User: The target is a UspA domain-containing protein from Catellatospora chokoriensis.

Target sequence: MRGLRWKQCEQPVTALRRAAWHGYLAVIAGLAPALRDVSTPDEQVTAEFAALGAHLHVHAGLWGEDGLRLVAVAARADAMFVAGDRTGSMVLTRALARRLFILSRSTPTRSQGGEDRPRPSGAAG

Starting minibinder: MTEAERERKIAQIVRLHKKIDEIYLGEYPVEGYVTPSGLEEWANEEEDDEEQIEFLRTFPAKELRATLKTLKRVYRRAKAQ

Predicted structure:
């Protein structure tokens, strides 16, 4: 009994972390360098956004609510770039990198998500 | 790949991604820019290398080599700019 439960829990968490790490690498090694260099052709920046968007979309189910937000923030960063707002695009791109890095290094341990709940569900009855 | 070699590559990955991140995403002019509500709280965290190192130890050797090769290439390009 014990082994089957652990394997199921471990496998989804591992896939979540690996997909997040690959997304993070796509940002720091592809998208961010393209955005930072004003001489980069717009079509190259657009291709980087498309690749990131596809990656996030394919894996969004692994990240729960973060998955939907990652997809939305990436789409908005792309739209801001197209509209000529490179500063806004970079701000959102930085946020994507930060969140993907968080998701890649560990199980999320928000103080709210764990033992800091002052009223366990059983008490709330 | 030996365990010592794996640990060296992991250490290089940790150092290089941070340097690349700082070069491209560390600072940007945001004077007067209004960020969406909650963005910074959602995005930010305290850093802890130990968890990242443990995660990277689960990677196949081929992936560690490929990741490091990519990061070295990107870093050299970043420094040349």

All structures and changes in binding here are computed, not measured.

The binder's H17 lies against target W21, Y24 and F101 and hydrogen-bonds to that tyrosine. What does H17E do?

Model: It is predicted to diminish binding, so the starting design remains the baseline. Glutamate keeps its hydrogen bond and packing with target Y24 but loses W21 and F101, while binder Y28 leaves target V91 and R94. A carboxylate probably suits this aromatic patch less well than a histidine ring.

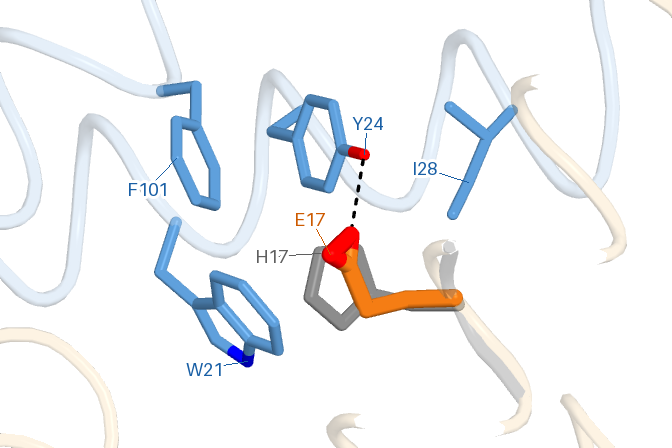
H17E, with the old side chain in gray, the new one in orange, and target W21, Y24, I28 and F101 in blue. These views use one predicted model apiece and draw its polar contacts as dashes; some don't hold up in repeat predictions, and the text doesn't count them.

User: Binder E46, in a loop, only grazes target R105. How does E46Q fare?

Model: This design is a poorer predicted binder. Q46 has no lasting contact with the target, although binder E51 and Q52 gain contacts with target R17 and R105, respectively. A negative charge may help near this arginine-rich surface even without close contact.

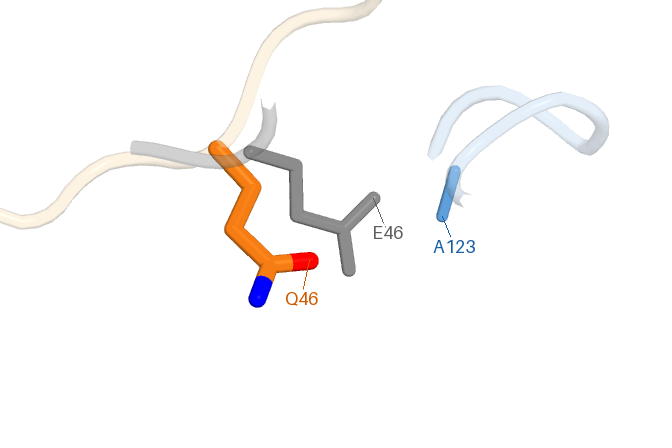
E46Q, shown with target A123.

User: Binder E45 touches target I102, Q52 touches target F101, and E63 forms a salt bridge with target R18 and a hydrogen bond with H22. What about E45L, Q52K and E63S together?

Model: They are predicted to diminish binding sharply. The binder cannot be placed reliably on the target, so there are no new contacts to interpret. Removing two acids and adding a lysine plausibly works against a positively charged target, but no single edit can be blamed.

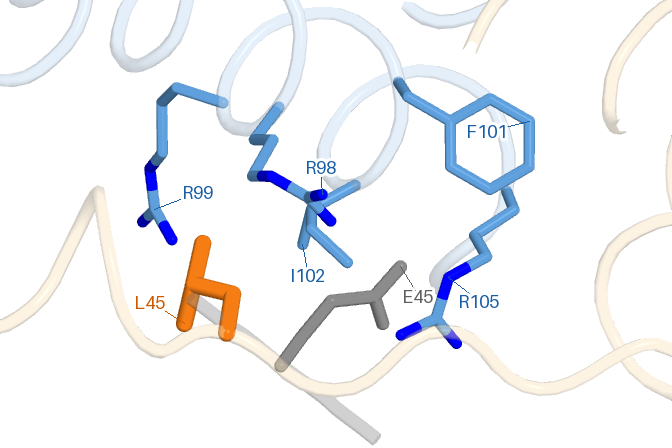
E45L, shown with target R98, R99, F101, I102 and R105.

User: Binder D21 hydrogen-bonds to target Y24, touches I28 and pairs with R98. Binder V30 skims target T87, and V74 rests on target A29. What happens with D21W, V30H and V74Y?

Model: The result is a much poorer predicted binder, sitting in a shifted position. The new tryptophan lies against target Y24, A97 and R98 without the hydrogen bond or salt bridge. H30 finds no steady partner, and Y74 meets target L25 and A29. Losing the acid's polar bonds may matter, though the edits are not separated.

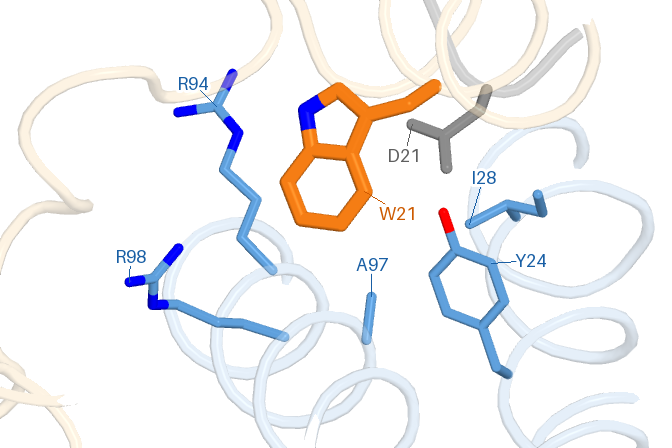
D21W, shown with target Y24, I28, R94, A97 and R98.

User: The binder's loop residue Y28 leans on target V91 and R94. Does Y28V change anything?

Model: Predicted binding is about the same, and the edit is not kept. Valine holds both contacts and adds target M90, while binder L25 loses a backbone hydrogen bond to target R94. A smaller nonpolar side chain seems sufficient here.

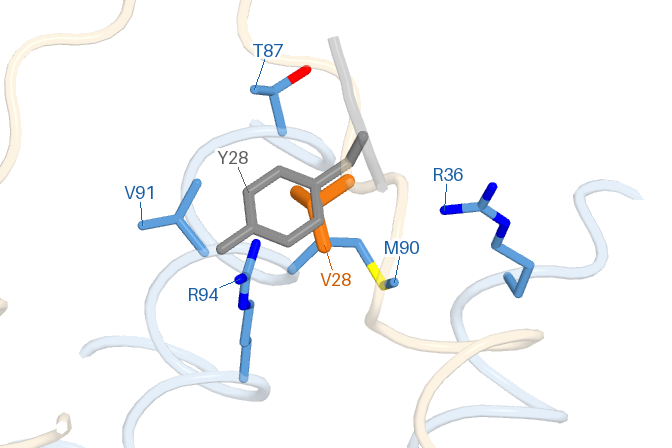
Y28V, shown with target M90, V91 and R94.

User: What about T67P? This threonine in the binder's fourth helix brushes target W21 and L25.

Model: The edit is predicted to diminish binding. Proline just reaches target L25, and binder E63 loses its hydrogen bond to target H22. Proline lacks the backbone NH that helices use for hydrogen bonding, so it may distort this one.

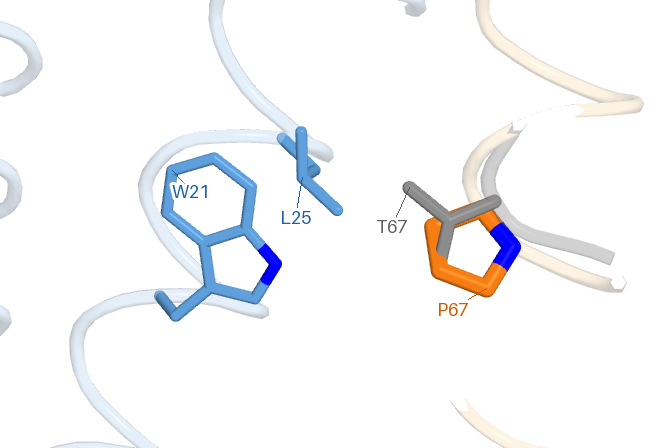
T67P, shown with target W21 and L25.

User: Binder P36 touches target L92, F55 lies against target R17, R18, W21 and S104, and E63 bonds to target R18 and H22. How do P36I, F55W and E63D do?

Model: They make a poorer predicted binder. I36 adds target R76, and W55 trades target R18 for R105. D63 hardly reaches target R18 and loses both polar bonds. Aspartate may be too short there, but the other edits could also contribute.

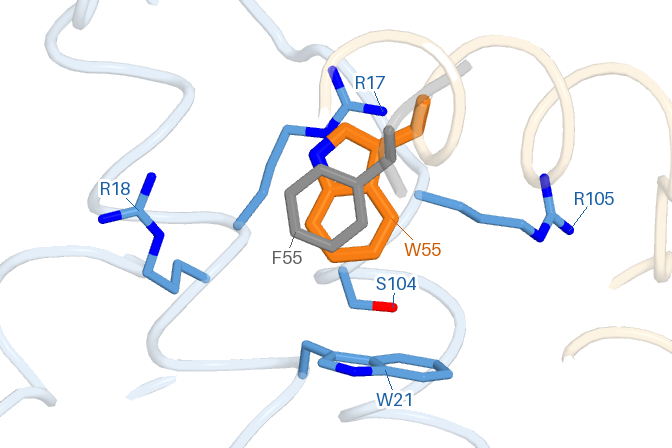
F55W, shown with target R17, R18, W21, S104 and R105.

User: Back at binder H17, which sits among target W21, Y24 and F101, what does H17N do?

Model: It is predicted to diminish binding greatly. Asparagine touches target W21 and F101 but loses target Y24, which also loses its hydrogen bond to binder D21. Glutamate and asparagine each preserve only part of histidine's contacts, suggesting that its combination of a ring and hydrogen bonding matters.

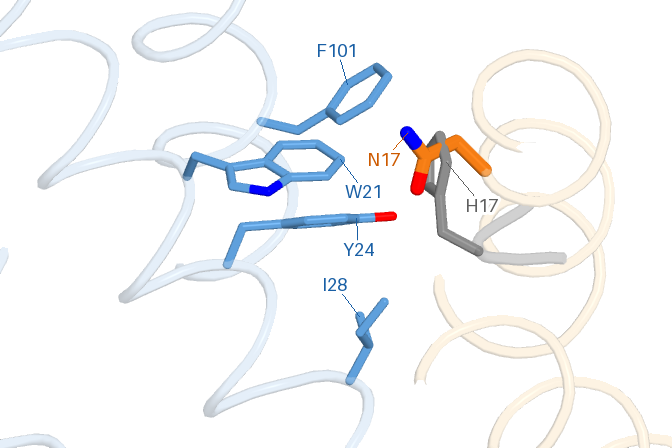
H17N, shown with target W21, Y24, I28 and F101.

User: L71, in the binder's fourth helix, has only glancing contact with target L25 and I28. And L71V?

Model: That design is a far poorer predicted binder. Valine still grazes target L25, while target W21 loses binder L56 and gains T67. These small changes do not explain so large an effect. Leucine may support the binder's own fold, since valine is shorter and less suited to helices.

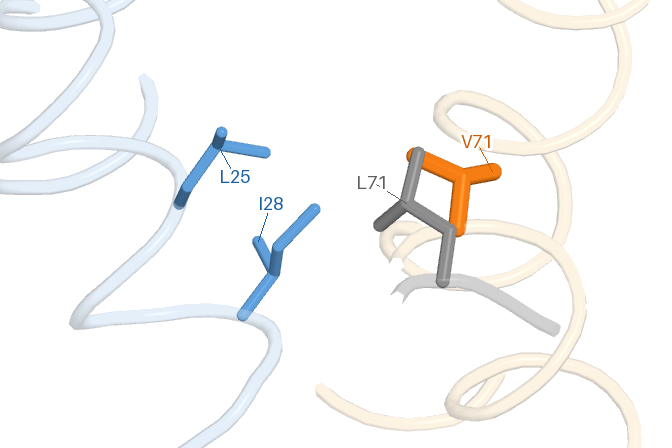
L71V, shown with target L25 and I28.

User: Suppose L71V comes with I13L and V74L. In the baseline, I13 touches target W21 and V74 touches target A29.

Model: This combination is also predicted to diminish binding sharply. L74 keeps target A29 and V71 skims target L25, but binder L13, L56 and F59 all lack their former contact with target W21. The nonpolar cluster around that tryptophan appears to loosen, although L71V alone already does comparable harm.

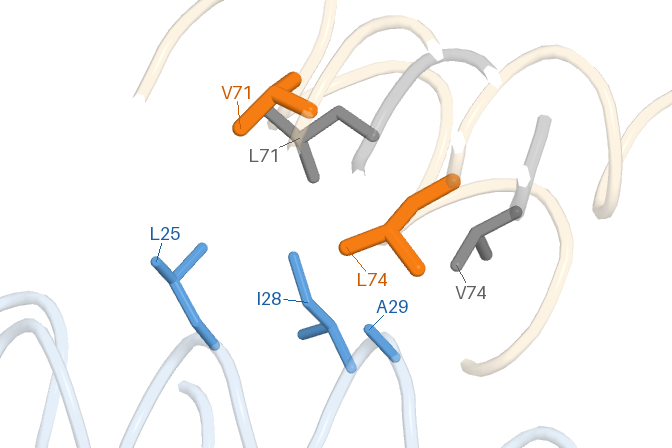
V74L and L71V, shown with target L25, I28 and A29.

User: Binder E27, in a loop, lightly touches target R36. What comes of E27M?

Model: Predicted binding is essentially unchanged, so the starting design is still the baseline. Methionine is just as marginal against target R36, which gains a backbone hydrogen bond with binder I23. This side chain seems to contribute little in this setting.

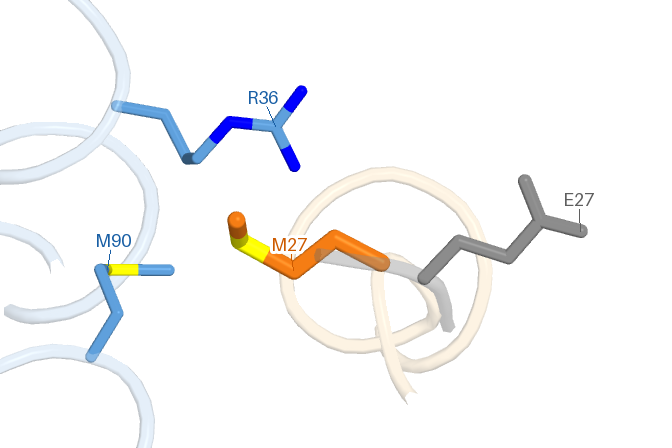
E27M, shown with target R36 and M90.

User: Binder I13 contacts target W21, D21 engages target Y24, I28 and R98, and V74 meets target A29. What about I13T, D21I and V74M?

Model: Together they give a much poorer predicted binder, with no dependable placement on the target. Threonine offers less nonpolar surface, and isoleucine cannot reproduce aspartate's polar bonds. Either could matter, but there are no contacts to confirm it.

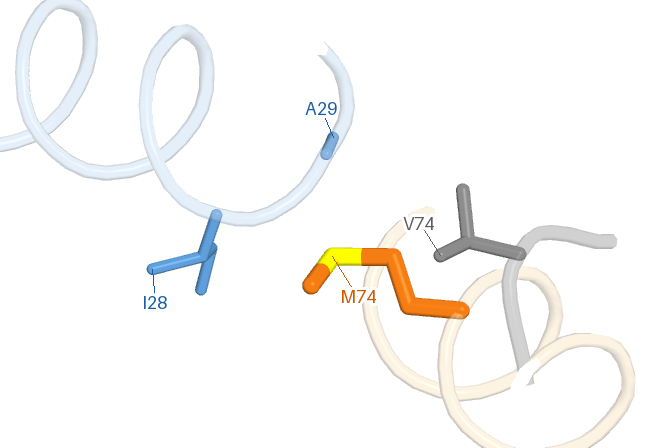
V74M, shown with target I28 and A29.

User: Consider D21E, V30Y and D48N. Binder D21 has those same three partners, while V30 and D48 only brush target T87 and R105, respectively.

Model: This design is a better predicted binder, and all three edits enter the baseline. E21 keeps the hydrogen bond to target Y24, the I28 contact and the R98 salt bridge, and now also packs against that tyrosine. Y30 covers target M90, V91 and R94, as binder Y28 moves from the latter two to target R36. Keeping the acid while adding aromatic surface is a plausible reason, though no edit is isolated. N48 still only brushes target R105.

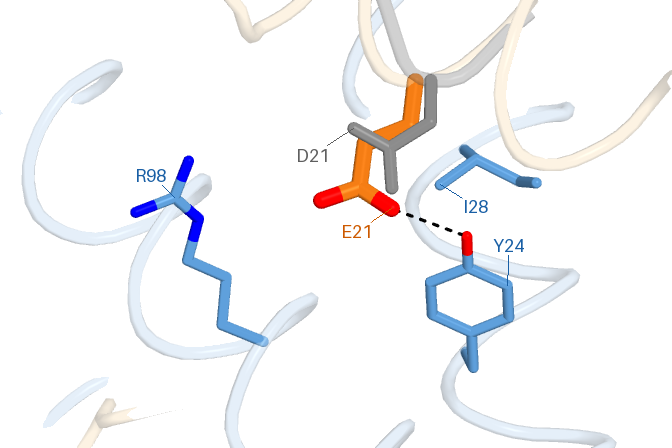
D21E, shown with target Y24, I28 and R98.

User: In this baseline, Y33 touches target M80, T87, G88 and V91, Q52 touches target F101, and F55 touches target R17, R18 and W21. How do Y33L, Q52W and F55W compare?

Model: They are predicted to diminish binding greatly. L33 retains only target V91. W52 adds target R105, while W55 leaves target R18 and W21 for S104 and R105, hydrogen-bonding to the S104 backbone. Binder I13, I20 and E21 each lose an interaction too. The added bulk probably fails to replace the lost packing.

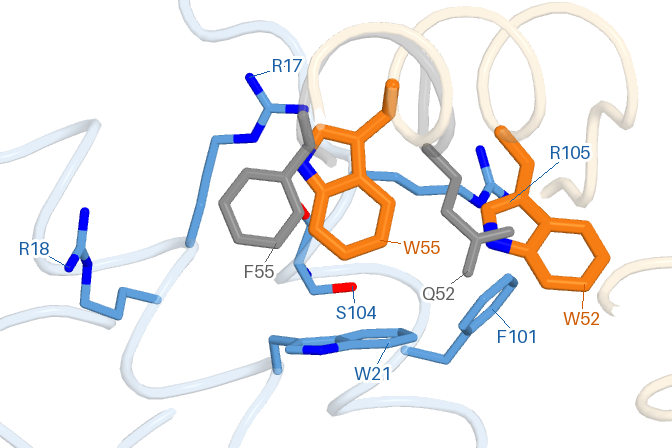
F55W and Q52W, shown with target R17, R18, W21, F101, S104 and R105.

User: Binder L25 sits against target A32, T93 and R94, L71 grazes target L25 and I28, and Q81 has no steady partner. What do L25M, L71F and Q81I do?

Model: They yield a poorer predicted binder. M25 keeps only target R94, F71 reaches target W21, Y24 and I28, and I81 meets target R36 and D37. Meanwhile, binder I13, I20 and E21 lose interactions with the very residues F71 now touches, so the ring may crowd out the first helix. Its share is uncertain with three edits together.

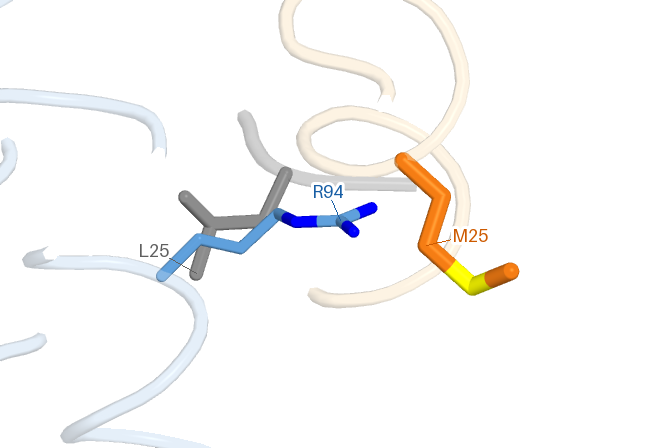
L25M, shown with target R94 and the old binder superimposed on the new pose.

User: The binder's loop residue P36 rests on target L92. What about P36F alone?

Model: It is predicted to boost binding and joins the baseline. Phenylalanine lies against target V73 and R76 instead of L92. Binder E27 gains a salt bridge with target R36, and Y28 returns to target V91. The ring probably reaches nonpolar surface that proline cannot, including the arginine's stem. Isoleucine here also reaches target R76, but its companion edits obscure its own effect.

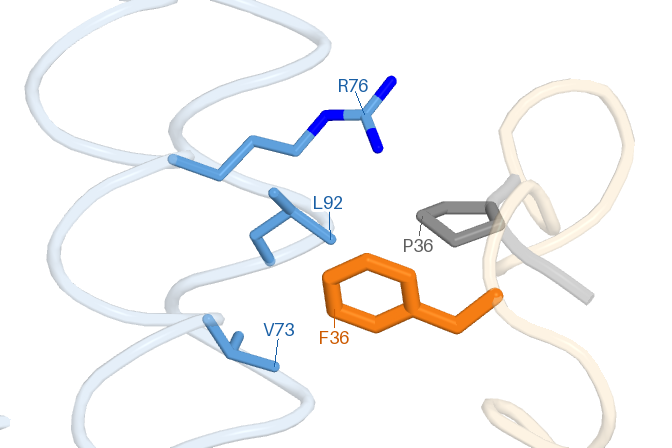
P36F, shown with target V73, R76 and L92.

User: Binder H17 now touches target Y24 and F101, hydrogen-bonding to the former. P29 skims target V91 and R94, and Q52 meets target F101. How do H17K, P29G and Q52F fare?

Model: The design is a poorer predicted binder than the baseline. K17 keeps both neighbors but loses the hydrogen bond, G29 makes no lasting contact, and F52 adds target W21. Binder E21 loses its salt bridge to target R98, and I13 loses target W21. Lysine might compete for the nearby acid, and glycine might loosen the loop, but neither effect is isolated.

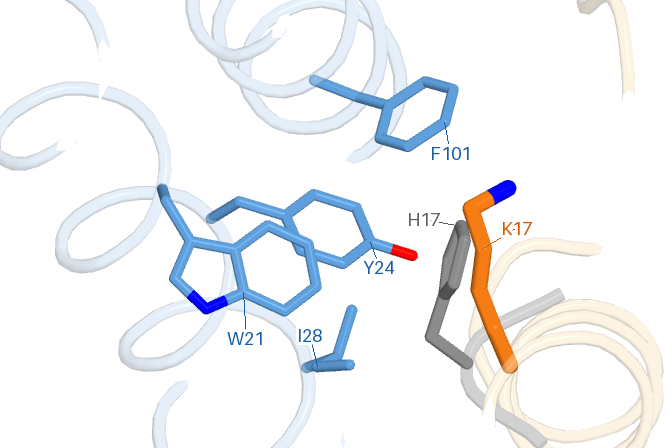
H17K, shown with target W21, Y24, I28 and F101.

User: Which design is best overall, and what does this target want from a binder?

Model: The best predicted binder carries D21E, V30Y, P36F and D48N, and its interface is modelled with confidence.

Final sequence: MTEAERERKIAQIVRLHKKIEEIYLGEYPYEGYVTFSGLEEWANEEENDEEQIEFLRTFPAKELRATLKTLKRVYRRAKAQ

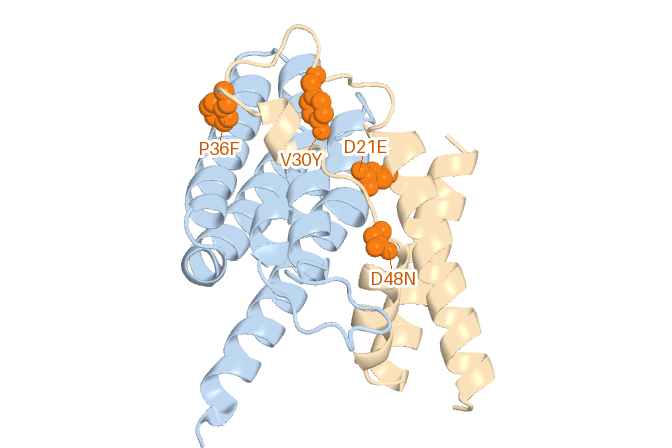
The final complex, with the target in pale blue, the binder in pale orange and the side chains changed from the start as orange spheres.

The predictions favor nonpolar packing along the target's helices, with acids facing its arginines. Binder I13, F55, L56 and F59 surround target W21. Tyrosines at binder positions 30 and 33 cover the area around target V91, and phenylalanine at 36 reaches target V73 and R76. Binder W42 makes extensive contacts, including target L70, V73 and A95, though no edit tests it.

Among polar residues, they favor histidine at binder position 17 against target Y24 and F101, and an acid at 21 linking target Y24 and R98. Binder E51 and E63 pair with target R105 and R18, respectively.

They disfavor replacing binder H17, neutralizing E46, putting proline at 67 or shortening L71 to valine, even though those last three positions start with little target contact. Designs that remove the acid at 21, alter I13, E63 or V74, or put tryptophan at 55 are also poorer predicted binders, though that evidence comes only from combined edits.